User: What chemical problem does this site pose? The target is an RNA polymerase sigma-70 factor of the ECF subfamily from Chitinophagaceae, possibly just one domain, and the binder is a 63-residue minibinder.

Target: MVNALHNEQELLDRLASGDPDAFTIIFNHYWPRIFSSMLVISKSPSIAEDIAQEIFARLWKDREKATAIRDLSAYLFIAARNKVLNSLSRMDVETAYRNYILHKESGKTDQVTYQELDKLVQEGVQQLSPQQQRAFRLSRLDGLTHEQIAAEMQISRATVKEHIVKALATLRQHLKAHGYSSMYVILFGIIFG

Starting binder: SQYRSMFKLYKKIFKDDSKEFVIEQIKKGFKQFPNKEDLIKELEELDEDKDPIVKEILDYLRN

Structure prediction before any mutation:
């Protein structure tokens, strides 16, 4: 649920031509969302900043390929998620993700289609109770702490944690039912809800 | 902060360009943010080693 920039394809075309103004517009729009999401996952402002810095530096470095990006929000969030999980996660999580990509798209890129995973996650979110959905979205999309969510929803911090734990369990079951490993559920269900 | 992160990023990605070019891109990026007082405060905190680029941008913002 990250709002796309107006004229996003035009900005990507300008970026591919080396236009620093287009890069600045993209950075100003997406940096706060990327940083906030990485902070929720990593629990470390320094790790979140380092990852966000690397993501945008890589976007600039590989800018001539920017016209191939179909959904800039998905591109940035998937790249950021992969970097933070590699920074925190063990080899098993990275190995499972890499093996899934190689099996599904033999001889192609390492990237998973954001749209395929987003659709499954949204379906799983619709199976949640209204309170579970709200707590999950506030945590994963708006980047609120459990204490901030508790204040917003006027419930206890323990109840917020329970809602999020149950939401992740439901999402894990939904993704597993559609052929994704439990490690993949942790990767995607934590970040995107 | 976003301003601090943008400054560090722009120095890194434009490091092979002239100092004048880098300063111009940073100034353009800061123009999109309306609160100059917050920006000045953050840049003053960043000026630990009296970076010439930081000094020139501060002089620009204060005038």
């Amino acid at each position: 649920m990250v709002n796309a920039l107006h004229n996003e394809q035009e900005l990507l075309d300008r970026l591919a031509s080396g236009d620093p103004d287009a890069f600045t517009i993209i950075f100003n729009h997406y940096w706060p969302r990327i940083f906030s999401s990485m902070l929720v996952i990593s629990k470390s402002p320094s790790i979140a900043e380092d990852i966000a810095q690397e993501i945008f530096a890589r976007l600039w470095k590989d800018r001539e390929k920017a016209t191939a990006i179909r959904d800039l929000s998905a591109y940035l969030f998937i790249a950021a998620r992969n970097k933070v999980l590699n920074s925190l996660s063990r080899m098993d999580v990275e190995t499972a993700y890499r093996n899934y990509i190689l099996h599904k798209e033999s001889g192609k890129t390492d990237q998973v289609t954001y749209q395929e995973l987003d659709k499954l996650v949204q379906e799983g979110v619709q199976q949640l109770s209204p309170q579970q959905q709200r707590a999950f979205r506030l945590s994963r999309l708006d980047g609120l702490t459990h204490e901030q969510i508790a204040a917003e929803m006027q419930i206890s911090r323990a109840t917020v944690k329970e809602h999020i734990v149950k939401a992740l369990a439901t999402l894990r079951q939904h993704l597993k039912a559609h052929g994704y490993s439990s490690m993949y559920v942790i990767l995607f269900g934590i970040i995107f809800g | 902060s976003q301003y601090r992160s943008m400054f560090k990023l722009y120095k890194k990605i434009f490091k092979d360009d002239s100092k004048e070019f880098v300063i111009e891109q940073i100034k353009k990026g800061f123009k999109q943010f309306p609160n100059k007082e917050d920006l000045i405060k953050e840049l003053e905190e960043l000026d630990e080693d009296k970076d010439p680029i930081v000094k020139e941008i501060l002089d620009y913002l204060r005038n």

Reply: The site is helical and mixes oily and polar groups. A binder has to cover the target's aromatic F23, F27, W31, F56 and W60 while accommodating its D21, T24, N28, E49 and Q53, which lose contact with water if buried. The starting design does this mainly with its first helix, helped by the second. All structures and binding outcomes here are computed predictions, with no assay behind them.

User: What is the expected binding outcome of S5->K?

Reply: Probably diminished binding. The binder's S5, in helix 1, rests against the target's W31 and hydrogen bonds to its E49, with a backbone hydrogen bond to its Q53. With lysine, no reliable bound arrangement emerges. A positive charge near E49 looks attractive, but the long side chain may simply not fit.

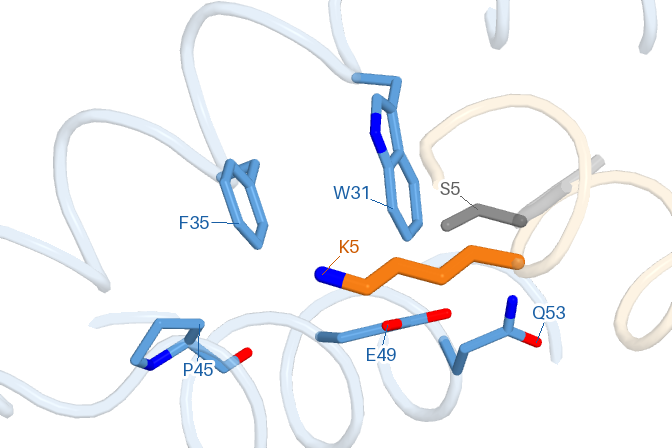
S5->K laid onto the parent's pose near target W31, E49 and Q53, with the old side chain gray, the new one orange and target residues blue. The close-ups each come from a single predicted structure, whose polar contacts are dashed; some don't hold up in repeat predictions, and the text doesn't count them.

User: Does L9->N/F21->Y make the binder bind the target better?

Reply: No, it is predicted to bind worse, and its placement becomes uncertain. The binder's L9, in helix 1, lies against the target's F23, F27, F56 and A57, while its F21, in helix 2, only grazes the target's P20. Burying a polar amide among those rings is a plausible cost, though the two swaps cannot be separated.

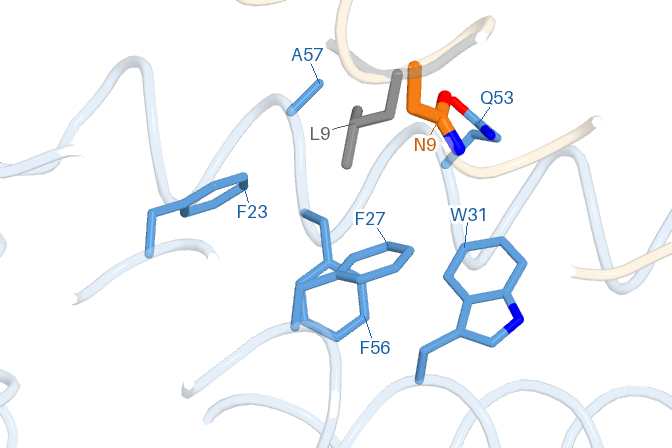
L9->N laid onto the parent's pose among target F23, F27, F56 and A57.

User: If you tried F14->D/F21->L, what would you anticipate?

Reply: A decline in predicted binding, with no dependable pose. The binder's F14, in helix 1, covers the target's P20 and W60. Aspartate trades that broad ring for a small charged group, which likely matters more than changing the binder's lightly engaged F21, but neither swap is tested alone.

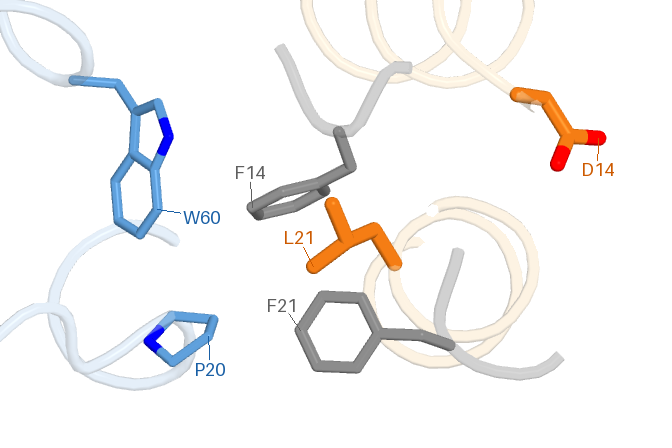
F14->D/F21->L laid onto the parent's pose beside target P20 and W60.

User: Can the L9->D/G29->R variant out-bind the parent sequence?

Reply: No, it is predicted to fall short, and it finds no clear position on the target. Aspartate would put a charge into the oily patch that the binder's L9 occupies. Arginine adds bulk in helix 2 where the binder's G29 skims the target's T24 and N28. Either could be responsible.

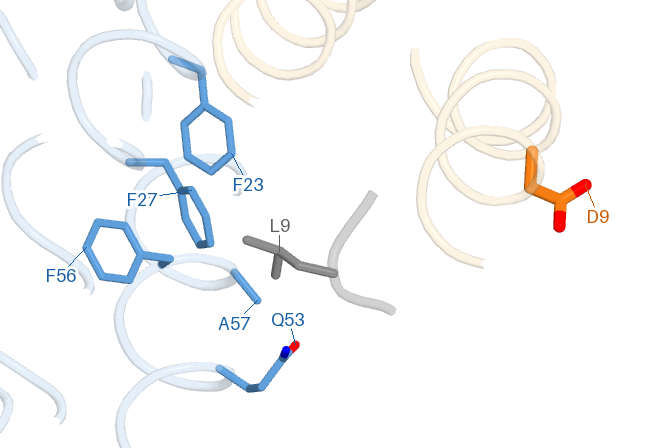
L9->D laid onto the parent's pose among target F23, F27, F56 and A57.

User: Is the interaction likely to be reinforced by F33->L?

Reply: Yes, likely reinforced, and this variant becomes the parent sequence. Binder position 33 is in a loop and only brushes the target's N28 with either side chain. The gains appear elsewhere: the binder's Q2 now hydrogen bonds to the target's N28, and its S5 to the target's W31 and Q53. The smaller residue may let helix 1 settle differently, but the local contacts don't explain it.

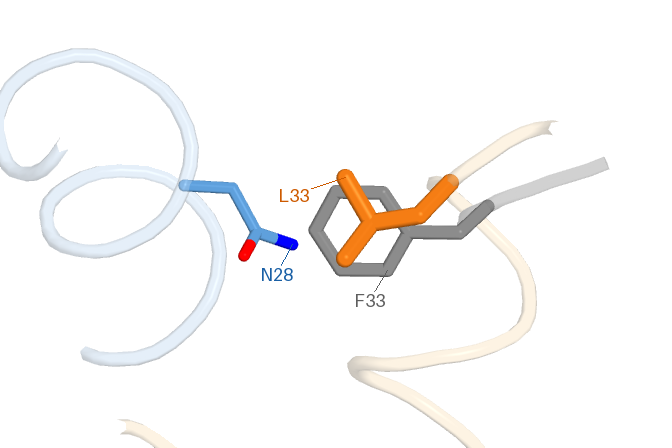
F33->L beside target N28.

User: What outcome is expected from Q25->L?

Reply: Probably greatly diminished binding, with no trustworthy pose. The binder's Q25, in helix 2, packs against the target's P20. Leucine could in principle do that too, but it cannot hydrogen bond, and the target's polar D21 and T24 are close by. That may be why an oily side chain suits the spot poorly.

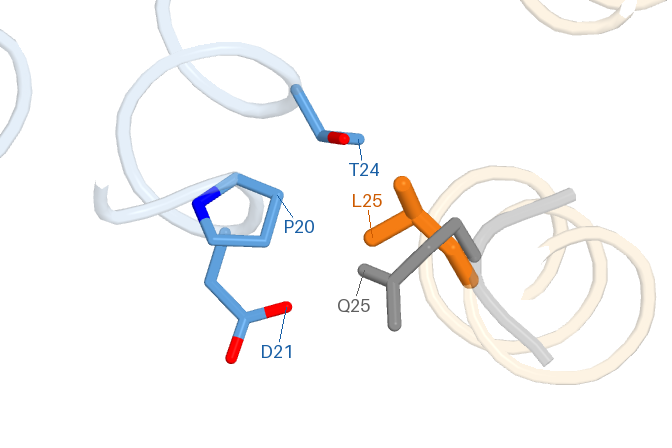
Q25->L near target P20, D21 and T24.

User: Does L9->N/Q25->N improve binding?

Reply: No, predicted binding is far worse, and the complex is poorly defined. Asparagine again replaces the binder's L9 in the aromatic patch. At binder position 25 it keeps the amide but shortens the reach toward the target's P20. Glutamine's length may therefore matter too, although this pair cannot establish that.

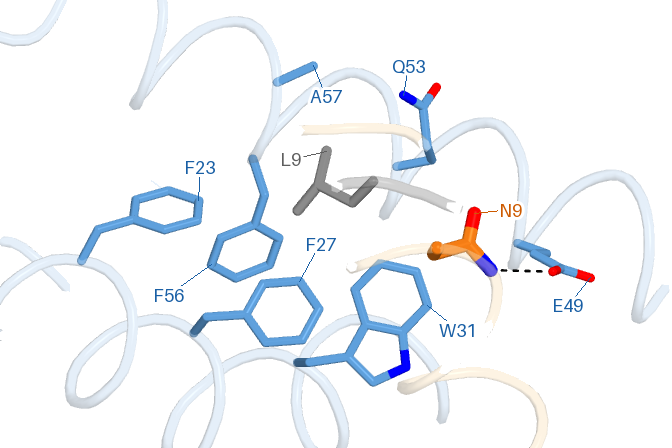
L9->N among target F23, F27, F56 and A57.

User: What would you anticipate from Q2->R/I13->V?

Reply: A predicted decline, without a settled pose. The binder's Q2, at the start of helix 1, hydrogen bonds to the side chain and backbone of the target's N28 and lies against its W31 and P32. The binder's I13, further along, meets the target's F23, A57 and W60. Arginine brings length and charge, while valine removes just one carbon, so arginine is the likelier cause, though that is unproven.

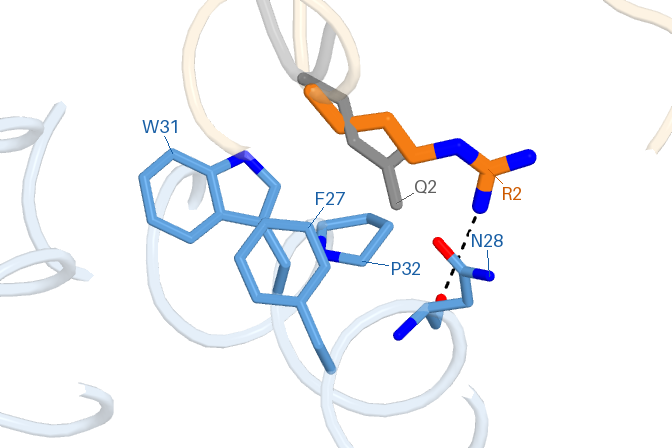
Q2->R near target N28, W31 and P32.

User: Can Q2->P out-bind the parent sequence?

Reply: No, it is expected to fall short, again with uncertain placement. Proline cannot make the side-chain hydrogen bonds that the binder's Q2 offers the target's N28. It also constrains the backbone, which may hinder the tip of the helix from fitting beside the target's W31 and P32.

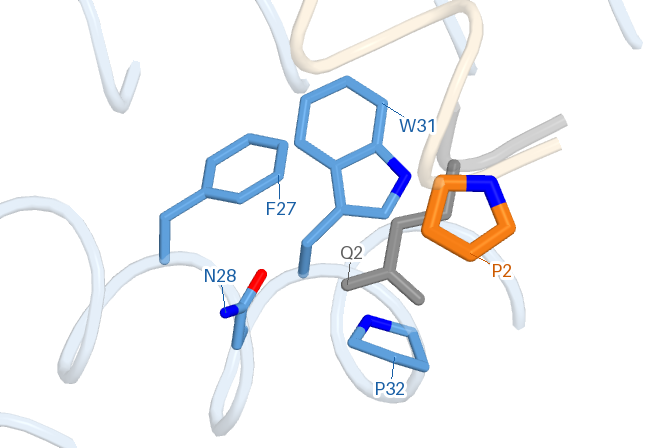
Q2->P near target N28, W31 and P32.

User: Is I13->F/Q32->T likely to reinforce the interaction?

Reply: No, it is likely to undermine it severely, and no convincing pose remains. Phenylalanine may be too large for the space the binder's I13 fills against the target's F23, A57 and W60. Threonine may be too short to keep the hydrogen bond from the binder's Q32, in helix 2, to the target's N28. Their shares of the loss are unknown.

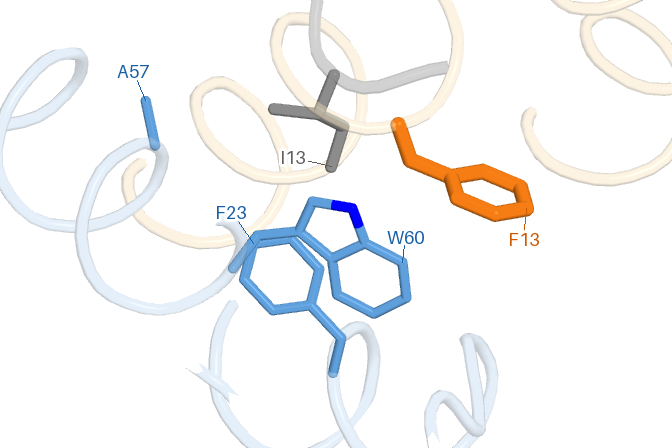
I13->F laid onto the parent's pose against target F23, A57 and W60.

User: What is the expected outcome of L9->G?

Reply: Probably improved binding, so this becomes the parent sequence. Glycine gives up leucine's packing and only grazes the target's F27, W31 and Q53, but the binder shifts. Its M6 gains packing on the target's N28 and W31, and its Y10 on the target's F27, while its Q2 lets go of N28 and W31. Removing the side chain seems to allow a better seat for the helix, without burying a polar group as asparagine or aspartate would.

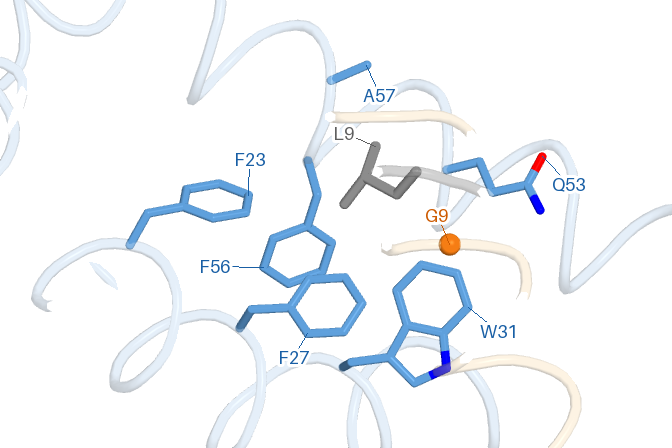
L9->G near target F23, F27, W31, Q53 and F56.

User: Does Q2->S/S5->G make it bind better?

Reply: Yes, predicted binding goes up, and both swaps carry forward. In the shifted parent, the binder's Q2 packs on the target's P32, and its S5 on the target's W31 and F35. Now S2 packs on F35 and makes a backbone hydrogen bond with W31, while G5 makes one with the target's Q53. The binder's R4 also gains a salt bridge to the target's E49, and its F14 packs on the target's P20. Small residues may permit a closer approach, but the credit belongs to the pair.

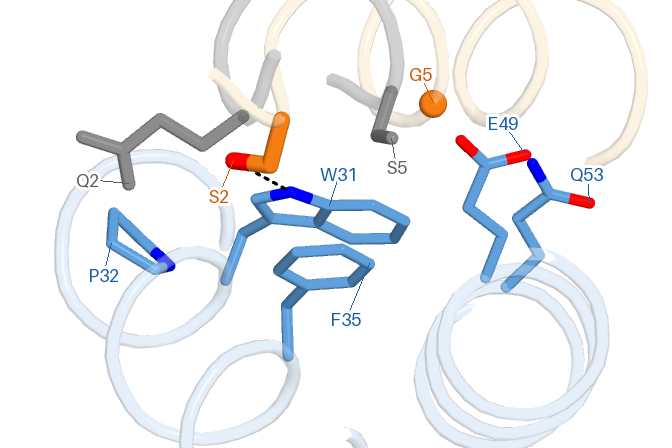
Q2->S/S5->G near target W31, P32, F35, E49 and Q53.

User: And if you tried Y10->F?

Reply: A decline in modelled binding. The ring at binder position 10, in helix 1, still packs on the target's T24 and F27, but the hydrogen bond to the target's N28 disappears. Since only the hydroxyl is removed, that bond is the likely difference.

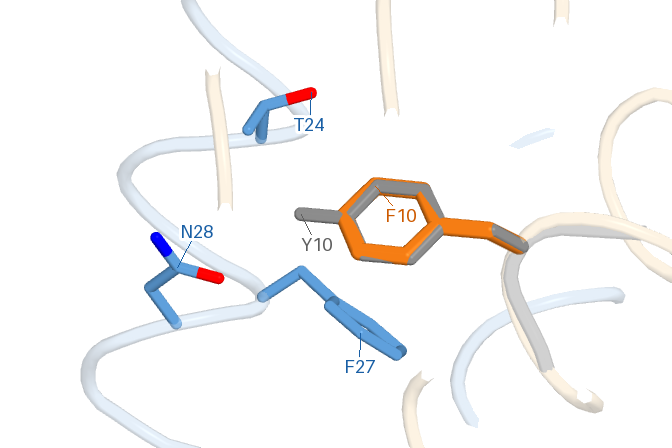
Y10->F beside target T24, F27 and N28.

User: Can I13->V/D38->E out-bind the parent sequence?

Reply: Yes, it is predicted to, and it becomes the new parent. The binder's V13 keeps isoleucine's contacts with the target's F23, F56, A57 and W60 but loses F27, and the binder's K12 gains packing on the target's Q53. Binder position 38, in helix 3, has no lasting target contact either way. That points toward valine, without isolating it. Its earlier pairing with Q2->R was on a different parent, before the pose shifted.

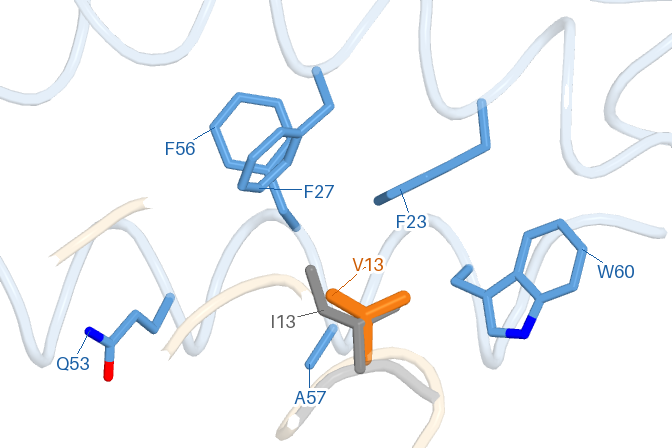
I13->V among target F23, F27, F56, A57 and W60.

User: Is G9->L/Y10->F likely to reinforce the interaction?

Reply: No, it is predicted to weaken it greatly, leaving the pose unresolved. Leucine adds bulk where the binder's G9 just skims the target's F27 and Q53. Phenylalanine removes the hydroxyl that bonds to the target's N28, a swap already unfavorable by itself.

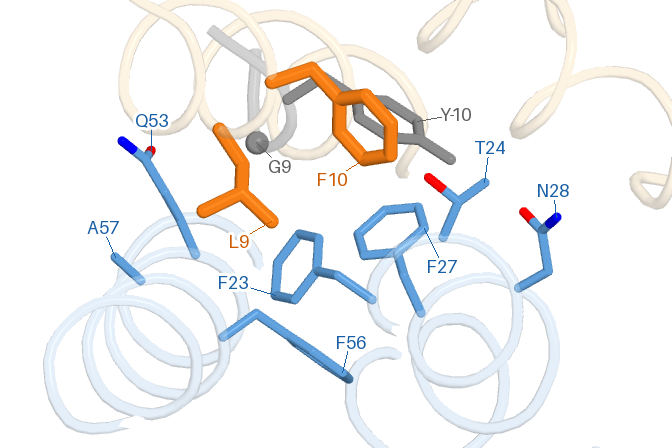
G9->L/Y10->F near target F23, T24, F27, N28 and Q53.

User: What is expected from G9->L alone?

Reply: Probably greatly diminished binding, with no reliable pose even though the binder keeps Y10. Leucine sat here in the starting design, but the reseated helix apparently leaves it no room against the target's F27 and Q53. What a position accepts depends on the swaps around it.

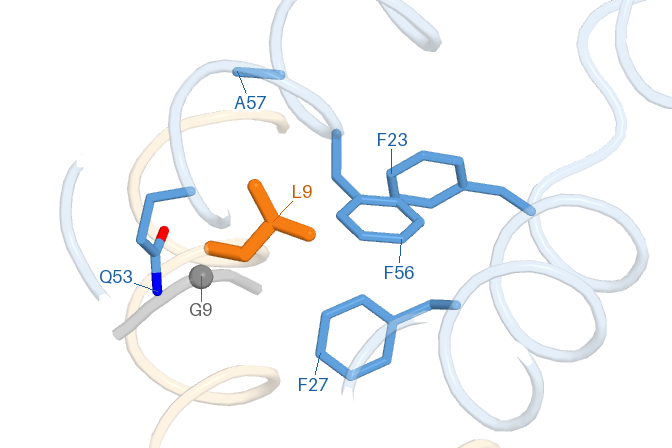
G9->L near target F23, F27, Q53 and F56.

User: Does E56->D make it bind better?

Reply: No, predicted binding stays about the same, and the parent sequence is kept. Binder position 56, in helix 4, makes no steady contact with the target as either residue, and the swap preserves its charge.

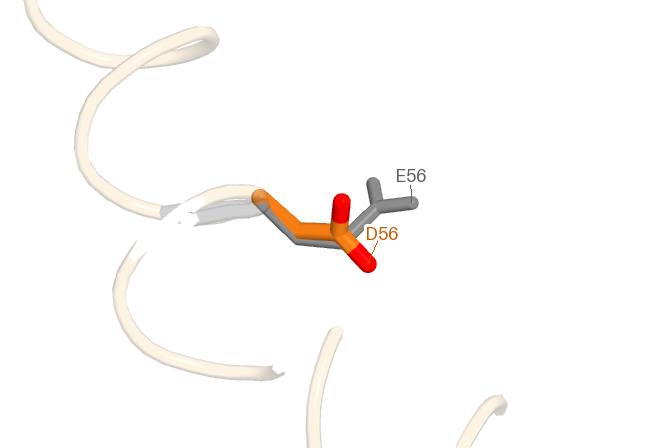
E56->D, with no target residue close enough to be drawn.

User: Which design is best overall?

Reply: The one carrying Q2->S/S5->G/L9->G/I13->V/F33->L/D38->E. It is predicted to bind far better than the start, with a confidently modelled interface.

Final binder: SSYRGMFKGYKKVFKDDSKEFVIEQIKKGFKQLPNKEELIKELEELDEDKDPIVKEILDYLRN

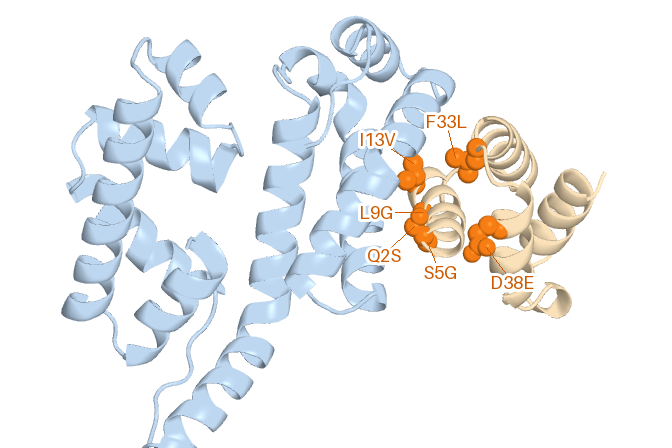
The final complex, with the target pale blue, the binder pale orange and side chains that differ from the start as orange spheres.

User: So what does this target want from a binder?

Reply: The predictions favor a first helix with small residues facing the target: glycine at binder position 9, and serine and glycine together at 2 and 5, where backbone hydrogen bonds reach the target's W31 and Q53. Larger side chains around them supply the packing. The binder's M6 covers the target's F27, N28 and W31, and its Y10 packs on T24 and F27, with a hydroxyl for N28. A compact oily V13 and an aromatic F14 on the binder cover the region around the target's F23 and W60.

The edges favor polar partners. The binder's Q25 packs on the target's P20 and hydrogen bonds to its T24, while the binder's K12 and K28 pair with the target's E54 and D21, though neither lysine is varied. In the binder's loop, leucine is preferred to phenylalanine at 33.

The predictions argue against proline at binder position 2, lysine at 5, phenylalanine at 10, leucine at 25, and leucine at 9 once the helix has shifted. Paired swaps also suggest, less firmly, avoiding polar side chains at 9, a large ring at 13 and a charge at 14.